Designing a minibinder against a bacterial SiaC family regulatory phosphoprotein domain-containing protein

Target sequence: METIIREDTPKTPFVRLDGEKGFVEIKGRSIPENSVDFYKPLIDWIDQYAKSPQENTVINIQLEYFNTSSSKCILDIFKKLELLHKKGHKVQVNWYYEEDDEDMFEAGEDYQSIINLPFKMIEMEE

Starting binder sequence: SGGEAERLAEEILAELEKAKKDPDPDIRDALVRAYALAARIVRRLAPELTEEQVREIREALARAVERKDYDAFGLHLIQTRIKVKDAREAAARQ

Predicted structure:
Amino acid sequence: METIIREDTPKTPFVRLDGEKGFVEIKGRSIPENSVDFYKPLIDWIDQYAKSPQENTVINIQLEYFNTSSSKCILDIFKKLELLHKKGHKVQVNWYYEEDDEDMFEAGEDYQSIINLPFKMIEMEE
Amino acid sequence: SGGEAERLAEEILAELEKAKKDPDPDIRDALVRAYALAARIVRRLAPELTEEQVREIREALARAVERKDYDAFGLHLIQTRIKVKDAREAAARQ
């Protein structure tokens, strides 16, 4: 699969989709005008990746903020990765938060509570 | 209203005990996860939840039970936290 990179904007995050490494990265702010349209290519990519996934898949979520419509898209992504994990492929979620951002830390714990995937909560140094 | 949020948290915990008896193990697991999250979020957010938000959580729980769709309930709770955060930040700008 071809590696896909989308540069961030003030309203949409940076996205990296690397099928050879089994690596997904979403970084920045997620307040798209249309969250479904923004996330559909990522969700479609994950569906295609799931046909021949790597032994290990890592997803890094390093969001400064995300709105409610993005929260659904993020859940959809995690549910698809949960299916891979249920089939025996290893999936690791890395949830990044800034030291004093209690709300982002708790948002990660919320997803961790309802998604049967290993979460690692990672405090960013700065 | 903090008193209404505390009553909701107690209602959610009572429903958790009933949910542990569902014959489908996947449904039991999803229910337990969703109810445990709900109890934590409602208690943590109690002073900031409006009466409307409490009503909406109660309605979302009822729909999840009826449809056995606990991912939708979990999402509603995550979105409620986002809305409370947004309202807190809006108030701080005034």

Every structure here is computed, and every outcome rests on predicted interface scores rather than measured affinity.

1. With the starting binder as the parent, what does I41E/Q79L/K85R do? Result: The variant is predicted to bind far worse, so the parent stays. Binder E41 lands near the target's acidic E106, E109 and D110, which probably repel it. L79 cannot make glutamine's hydrogen bonds to target S71 and the T68 backbone. R85 adds hydrogen bonds to target Y65 and the F66 backbone, apparently without offsetting those costs.

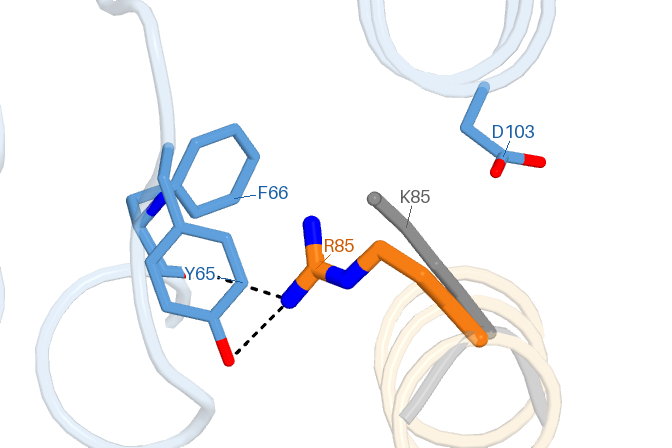
Binder swap K85R, with the old side chain in gray, the new one in orange and target Y65, F66 and D103 in blue. The close-ups each come from a single predicted structure, whose polar contacts are dashed; the discussion ignores those that don't recur across predictions.

2. How does D26N/R81L/K83R compare with the parent? Result: Predicted affinity falls. Binder R81, on helix 4, forms salt bridges with target E106 and D110, whereas leucine only rests against E106 and A107. The lost charge pairing is the likely cause, since position 26 has no lasting contact before or after, and position 83 still touches target T68.

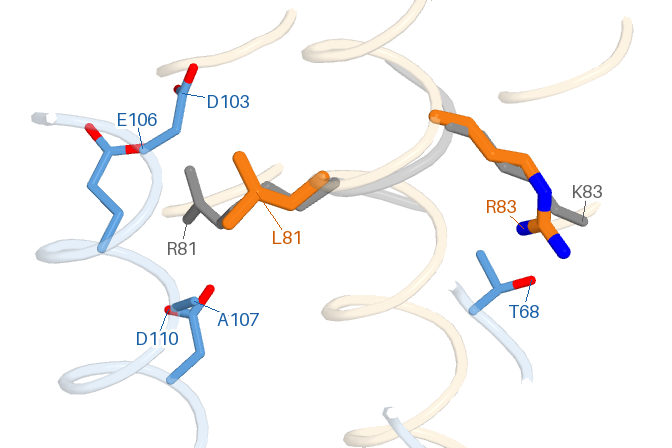
Binder swaps R81L/K83R with target T68, E106, A107 and D110.

3. What follows from Q79I/I82V/D86T? Result: The modelled interface deteriorates sharply. Binder I79 still meets target T68 but gives up the hydrogen bonds to its backbone and to S71, and the shorter V82 no longer reaches target F66. T86 preserves the hydrogen bond to target Y65, so suspicion falls mainly on the other swaps.

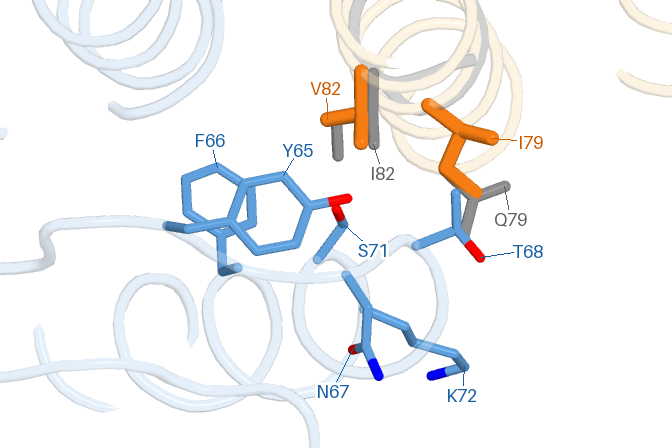
Binder swaps Q79I/I82V with target F66, N67, T68 and S71.

4. How does R33E/R44T/L75Q fare? Result: It is far inferior by the score. On binder helix 2, position 33 loses its contact with target N116, and position 44 its salt bridge with target E106. On helix 4, Q75 puts a polar amide where leucine lay against target S71, K72 and L75. It hydrogen-bonds to S71, while binder Q79 stops doing so. Any of these changes could contribute.

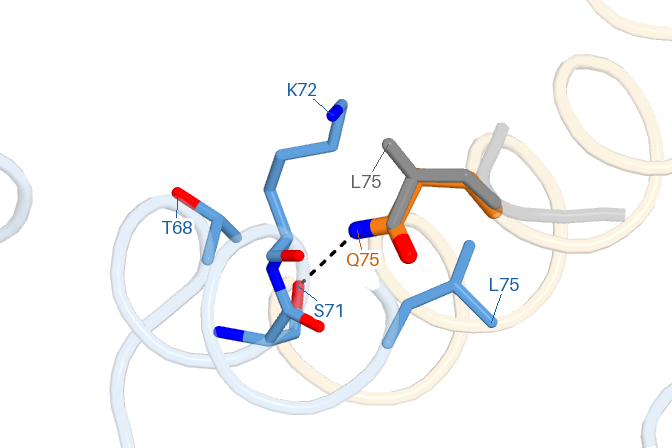
Binder swap L75Q with target S71, K72 and L75.

5. What is the effect of R33W/L75M/K85P? Result: The variant is predicted to bind far worse, and it cannot be placed reliably on the target. In the parent, R33 touches target N116, L75 lies against the target helix bearing S71, and K85 meets target Y65 and D103. Proline lacks a backbone amide hydrogen and may disrupt helix 4, though its effect is not isolated.

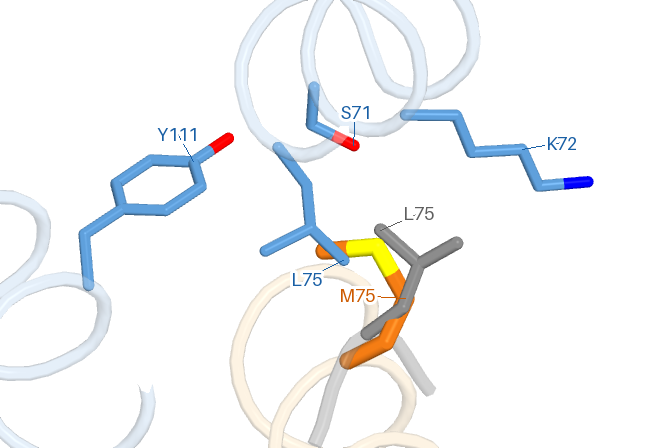
Binder swap L75M with target S71, K72, L75 and Y111.

6. Does R44Q/D71P/I82W help or hurt? Result: These swaps are predicted to weaken binding. Binder positions 44 and 71 lose their salt bridges to target E106 and K79 respectively, although binder D69 now pairs with K79. The bulky W82 keeps target F66 but trades N67 and T68 for S71. Binder L37 slips off target D110 and S113, and I78 off target Y111, suggesting a shifted fit.

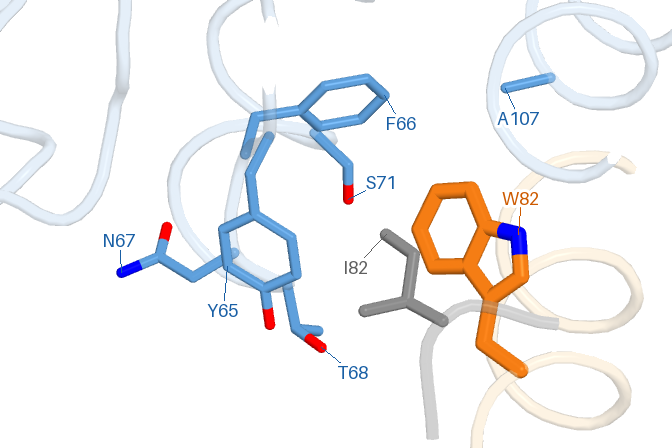
Binder swap I82W with target F66, N67, T68 and S71.

7. What happens with L37K/I78A/I82S? Result: Predicted affinity falls steeply, and the modelled complex is too uncertain to read. In the parent, L37 covers target D110, S113 and I114, I78 meets target D110 and Y111, and I82 lies along target F66 to T68. Replacing them with charged or small residues probably removes much of the nonpolar packing.

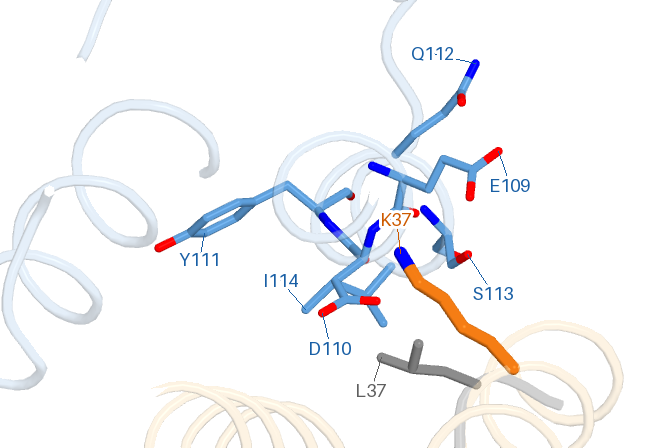
Binder swap L37K, laid onto the parent's pose, with target D110, S113 and I114.

8. Where does I78R/R81P/I82R stand against the parent? Result: It is far inferior by the score, with no dependable binding arrangement. Long, charged arginines replace the isoleucines that meet target Y111 and F66. Proline removes the side chain that pairs with target E106 and D110, and may also bend binder helix 4. Each is a plausible cause.

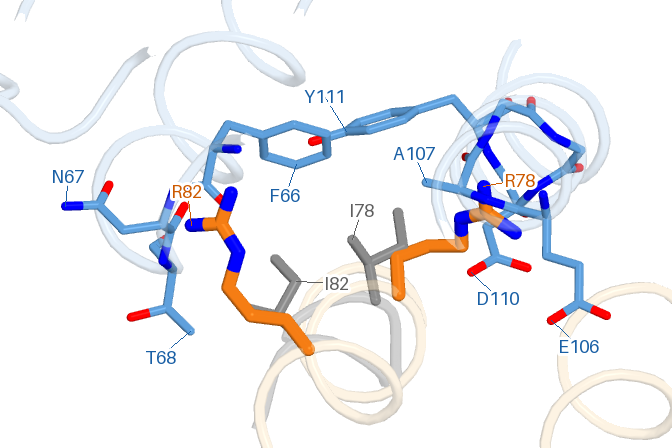
Binder swaps I78R/I82R, overlaid on the parent's pose, with target F66, T68, D110 and Y111.

9. What does L37N/G74Y/L75E do? Result: It is predicted to weaken binding greatly, leaving the binder's placement unresolved. Polar side chains replace the leucines that face target I114 and target L75. Binder G74 only grazes target I114, and a tyrosine may not fit in that gap, but no trustworthy new contacts are available to check this.

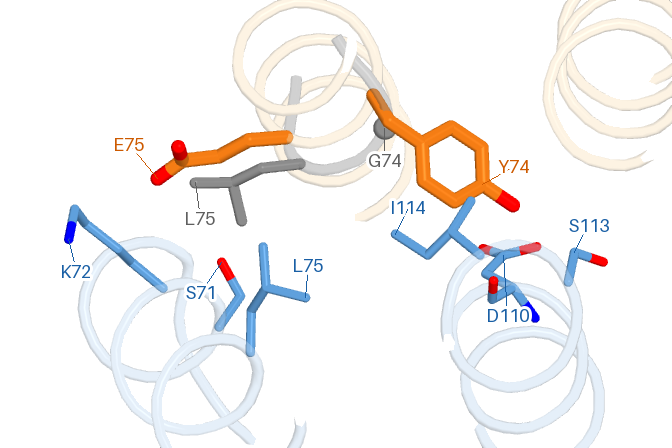
Binder swaps G74Y/L75E, laid onto the parent's pose, with target K72, L75 and I114.

10. How does Y35F/L37F/E89D fare? Result: The variant is predicted to bind better and becomes the parent, carrying all three swaps forward. Binder F37 covers target D110, S113 and I114 as leucine did, and its larger ring may fill that surface better. Positions 35 and 89 have no lasting target contact, which makes L37F the likeliest contributor without proving it. Elsewhere, binder D26 gains a salt bridge with target K86, while R44 loses target E106 and I82 loses target N67.

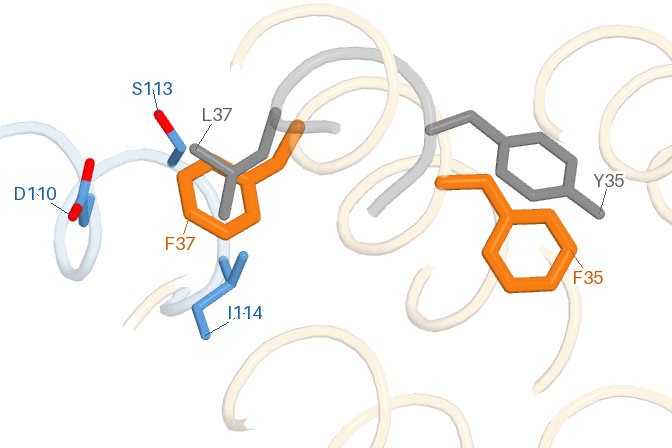
Binder swaps Y35F/L37F with target D110, S113 and I114.

11. What follows from D26I/F37L/I78A? Result: Predicted affinity falls a long way, and no reliable complex emerges. Binder I26 cannot keep the salt bridge to target K86, and A78 lacks most of the side chain that meets target D110, Y111 and I114 in the parent. The starting binder docks with L37, so that reversal alone seems an unlikely explanation.

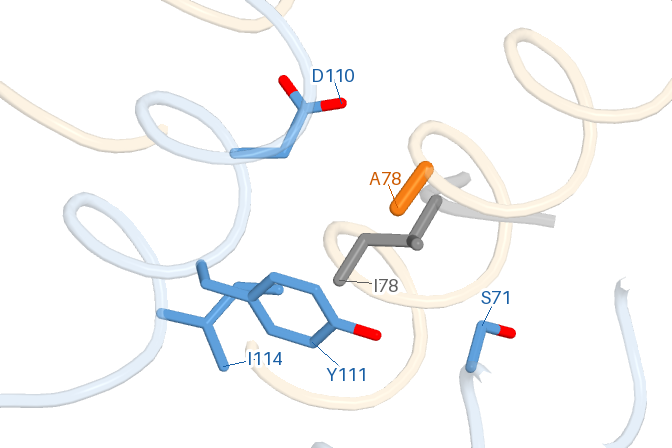
Binder swap I78A with target D110, Y111 and I114.

12. Does L75M/I78K/R81H help or hurt? Result: The variant is predicted to bind far worse, and its position on the target is uncertain. Binder K78 brings charge to a site that packed against target Y111, while H81 is probably too short and too weakly charged to replace arginine at target E106 and D110. The part played by the milder L75M cannot be separated.

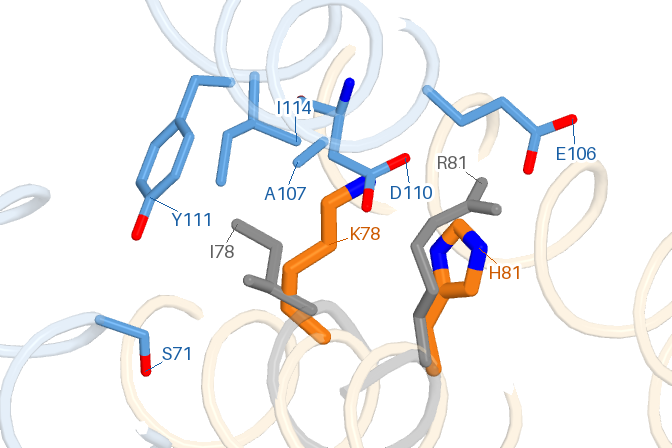
Binder swaps I78K/R81H, overlaid on the parent's pose, with target E106, D110 and Y111.

13. What is the effect of F37N/G74E/D86S? Result: The modelled interface deteriorates severely. Binder N37 hydrogen-bonds to the backbone of target S113 but gives up the ring's contacts with D110 and I114. E74 presses a charge against the nonpolar target I114, which is probably costly. S86 keeps the hydrogen bond to target Y65, while binder D26 loses target K86 and I78 loses target D110.

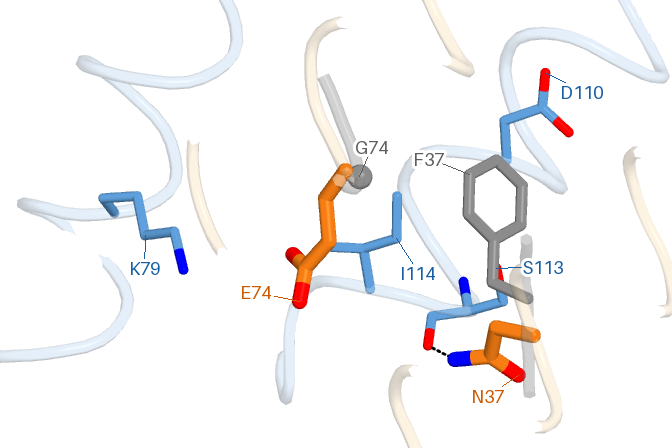
Binder swaps F37N/G74E with target K79, D110, S113 and I114.

14. How does G74S/L75P/R81K compare with the parent? Result: By the score it is far inferior. Binder K81 keeps the salt bridges to target E106 and D110 but not arginine's packing, and S74 now touches target I114. P75 loses target S71, as does binder Q79, while F37 and I78 also shed contacts, consistent with proline distorting helix 4. New polar contacts from binder R33, R40 and R44 apparently do not compensate.

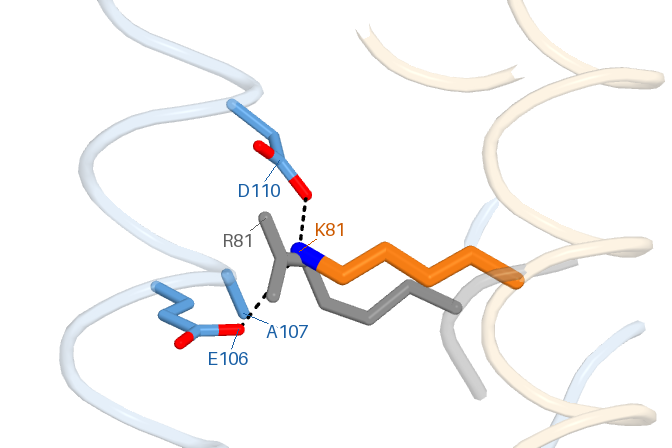
Binder swap R81K with target E106, A107 and D110.

15. What happens with R33K/L75V/I82V? Result: These swaps are predicted to weaken binding greatly. Binder V75 falls short of target S71, and the hydrogen bond from Q79 to that serine disappears. K33 hydrogen-bonds to target N116 instead of the I115 backbone. V82 keeps target F66 and T68 and adds N67, so the contacts point more toward position 75.

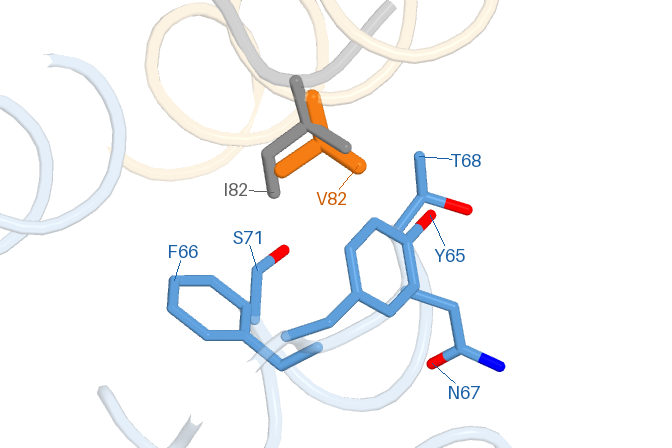
Binder swap I82V with target F66, N67 and T68.

16. What does D71H/K85R/R88Y do? Result: Predicted affinity is about the same, and the parent stays. Binder H71 exchanges the salt bridge with target K79 for hydrogen bonds to target E82 and the I114 backbone. R85 lies against target Y65 and D103, but neither it nor Y88 keeps a salt bridge to D103. Either gains balance losses or these charge pairs matter little.

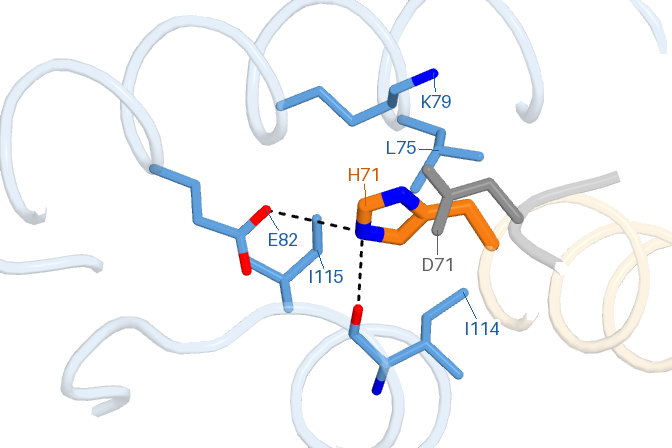
Binder swap D71H with target K79, E82 and I114.

17. Where does L45K/L77I/V84L stand against the parent? Result: The modelled interface improves, and this variant becomes the parent with all three swaps. Binder L45 has no lasting target contact, whereas K45 reaches from helix 2 to form a salt bridge with target E106. Added positive charge beside this acidic patch is a plausible explanation, although I77 and L84, which stay off the target, could help within the binder. Binder D86 loses its packing against target Y65 but keeps the hydrogen bond.

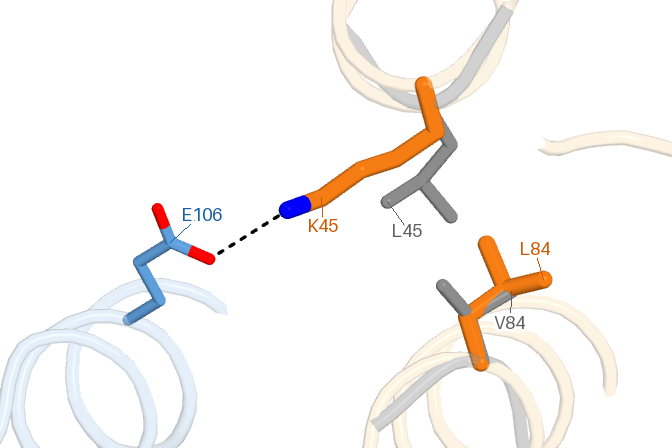
Binder swaps L45K/V84L with target E106.

18. What follows from D71R/Q79N/I82H? Result: The variant is predicted to bind far worse. Binder R71 pairs with target E82 instead of K79. The shorter N79 keeps the hydrogen bond to target S71 but not to the T68 backbone, and binder K83 also leaves T68. H82 gains a hydrogen bond to the backbone of target F66, yet a polar ring may suit this site less well than isoleucine.

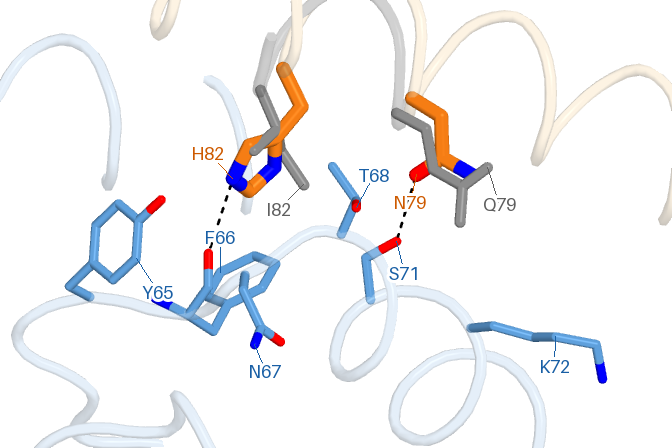
Binder swaps Q79N/I82H with target F66, N67, T68 and S71.

19. How does Y70W/I82L/D86H fare? Result: Predicted affinity falls sharply. Binder L82 keeps target F66 but loses T68, as does binder K83, suggesting that side-chain shape matters here. W70 makes no lasting contact where tyrosine only grazed target K79, and H86 retains the hydrogen bond to target Y65. These modest changes do not fully explain so large a fall.

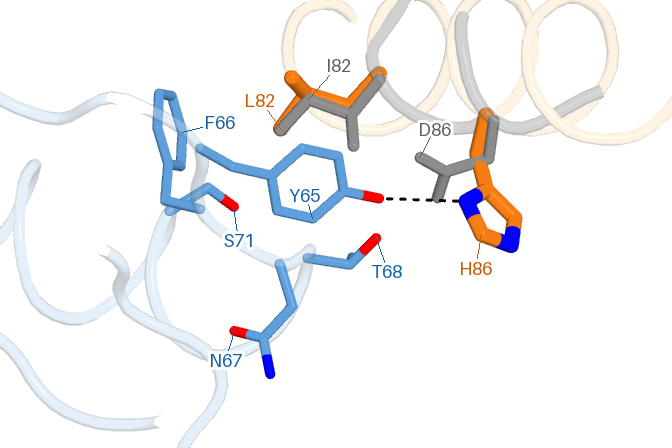
Binder swaps I82L/D86H with target Y65, F66 and T68.

The best design overall is variant 17, which carries Y35F/L37F/L45K/L77I/V84L/E89D and is predicted to bind far better than the starting binder, with a confidently modelled interface.

Final binder sequence: SGGEAERLAEEILAELEKAKKDPDPDIRDALVRAFAFAARIVRRKAPELTEEQVREIREALARAVERKDYDAFGLHIIQTRIKLKDARDAAARQ

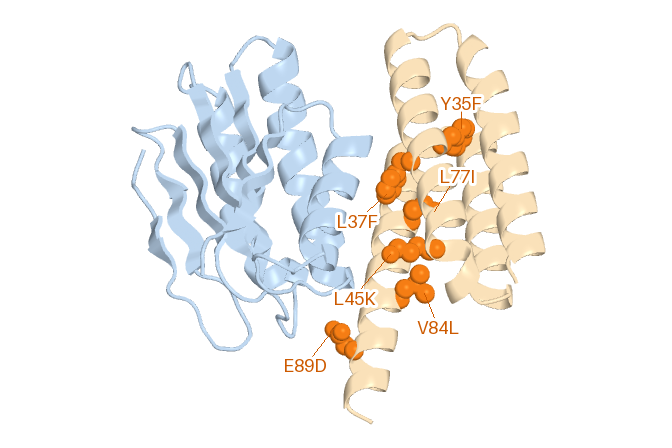
The final complex, with the target in pale blue, the binder in pale orange and side chains that differ from the start as orange spheres.

Against this target, the predictions favor a closely fitted nonpolar face on binder helix 4: L75 against target S71, K72 and L75, I78 against target D110 and Y111, and I82 against target F66 and T68. Beside these, they favor glutamine at 79, hydrogen-bonding to target S71 and the T68 backbone, and arginine at 81, both packing against and pairing with target E106 and D110.

On binder helix 2, the favored designs have phenylalanine at 37, over target S113 and I114, and positive charge at 44 and 45, near target E106. Binder positions 71, 85 and 88 appear more tolerant. The predictions disfavor acidic residues facing target E106 to D110, prolines within the contact stretch from binder 75 to 85, and small or polar replacements at the nonpolar positions. Even variants with valine at 75, or valine or leucine at 82, are predicted to bind far worse. Because every variant combines several swaps, each preference for a single position remains an inference.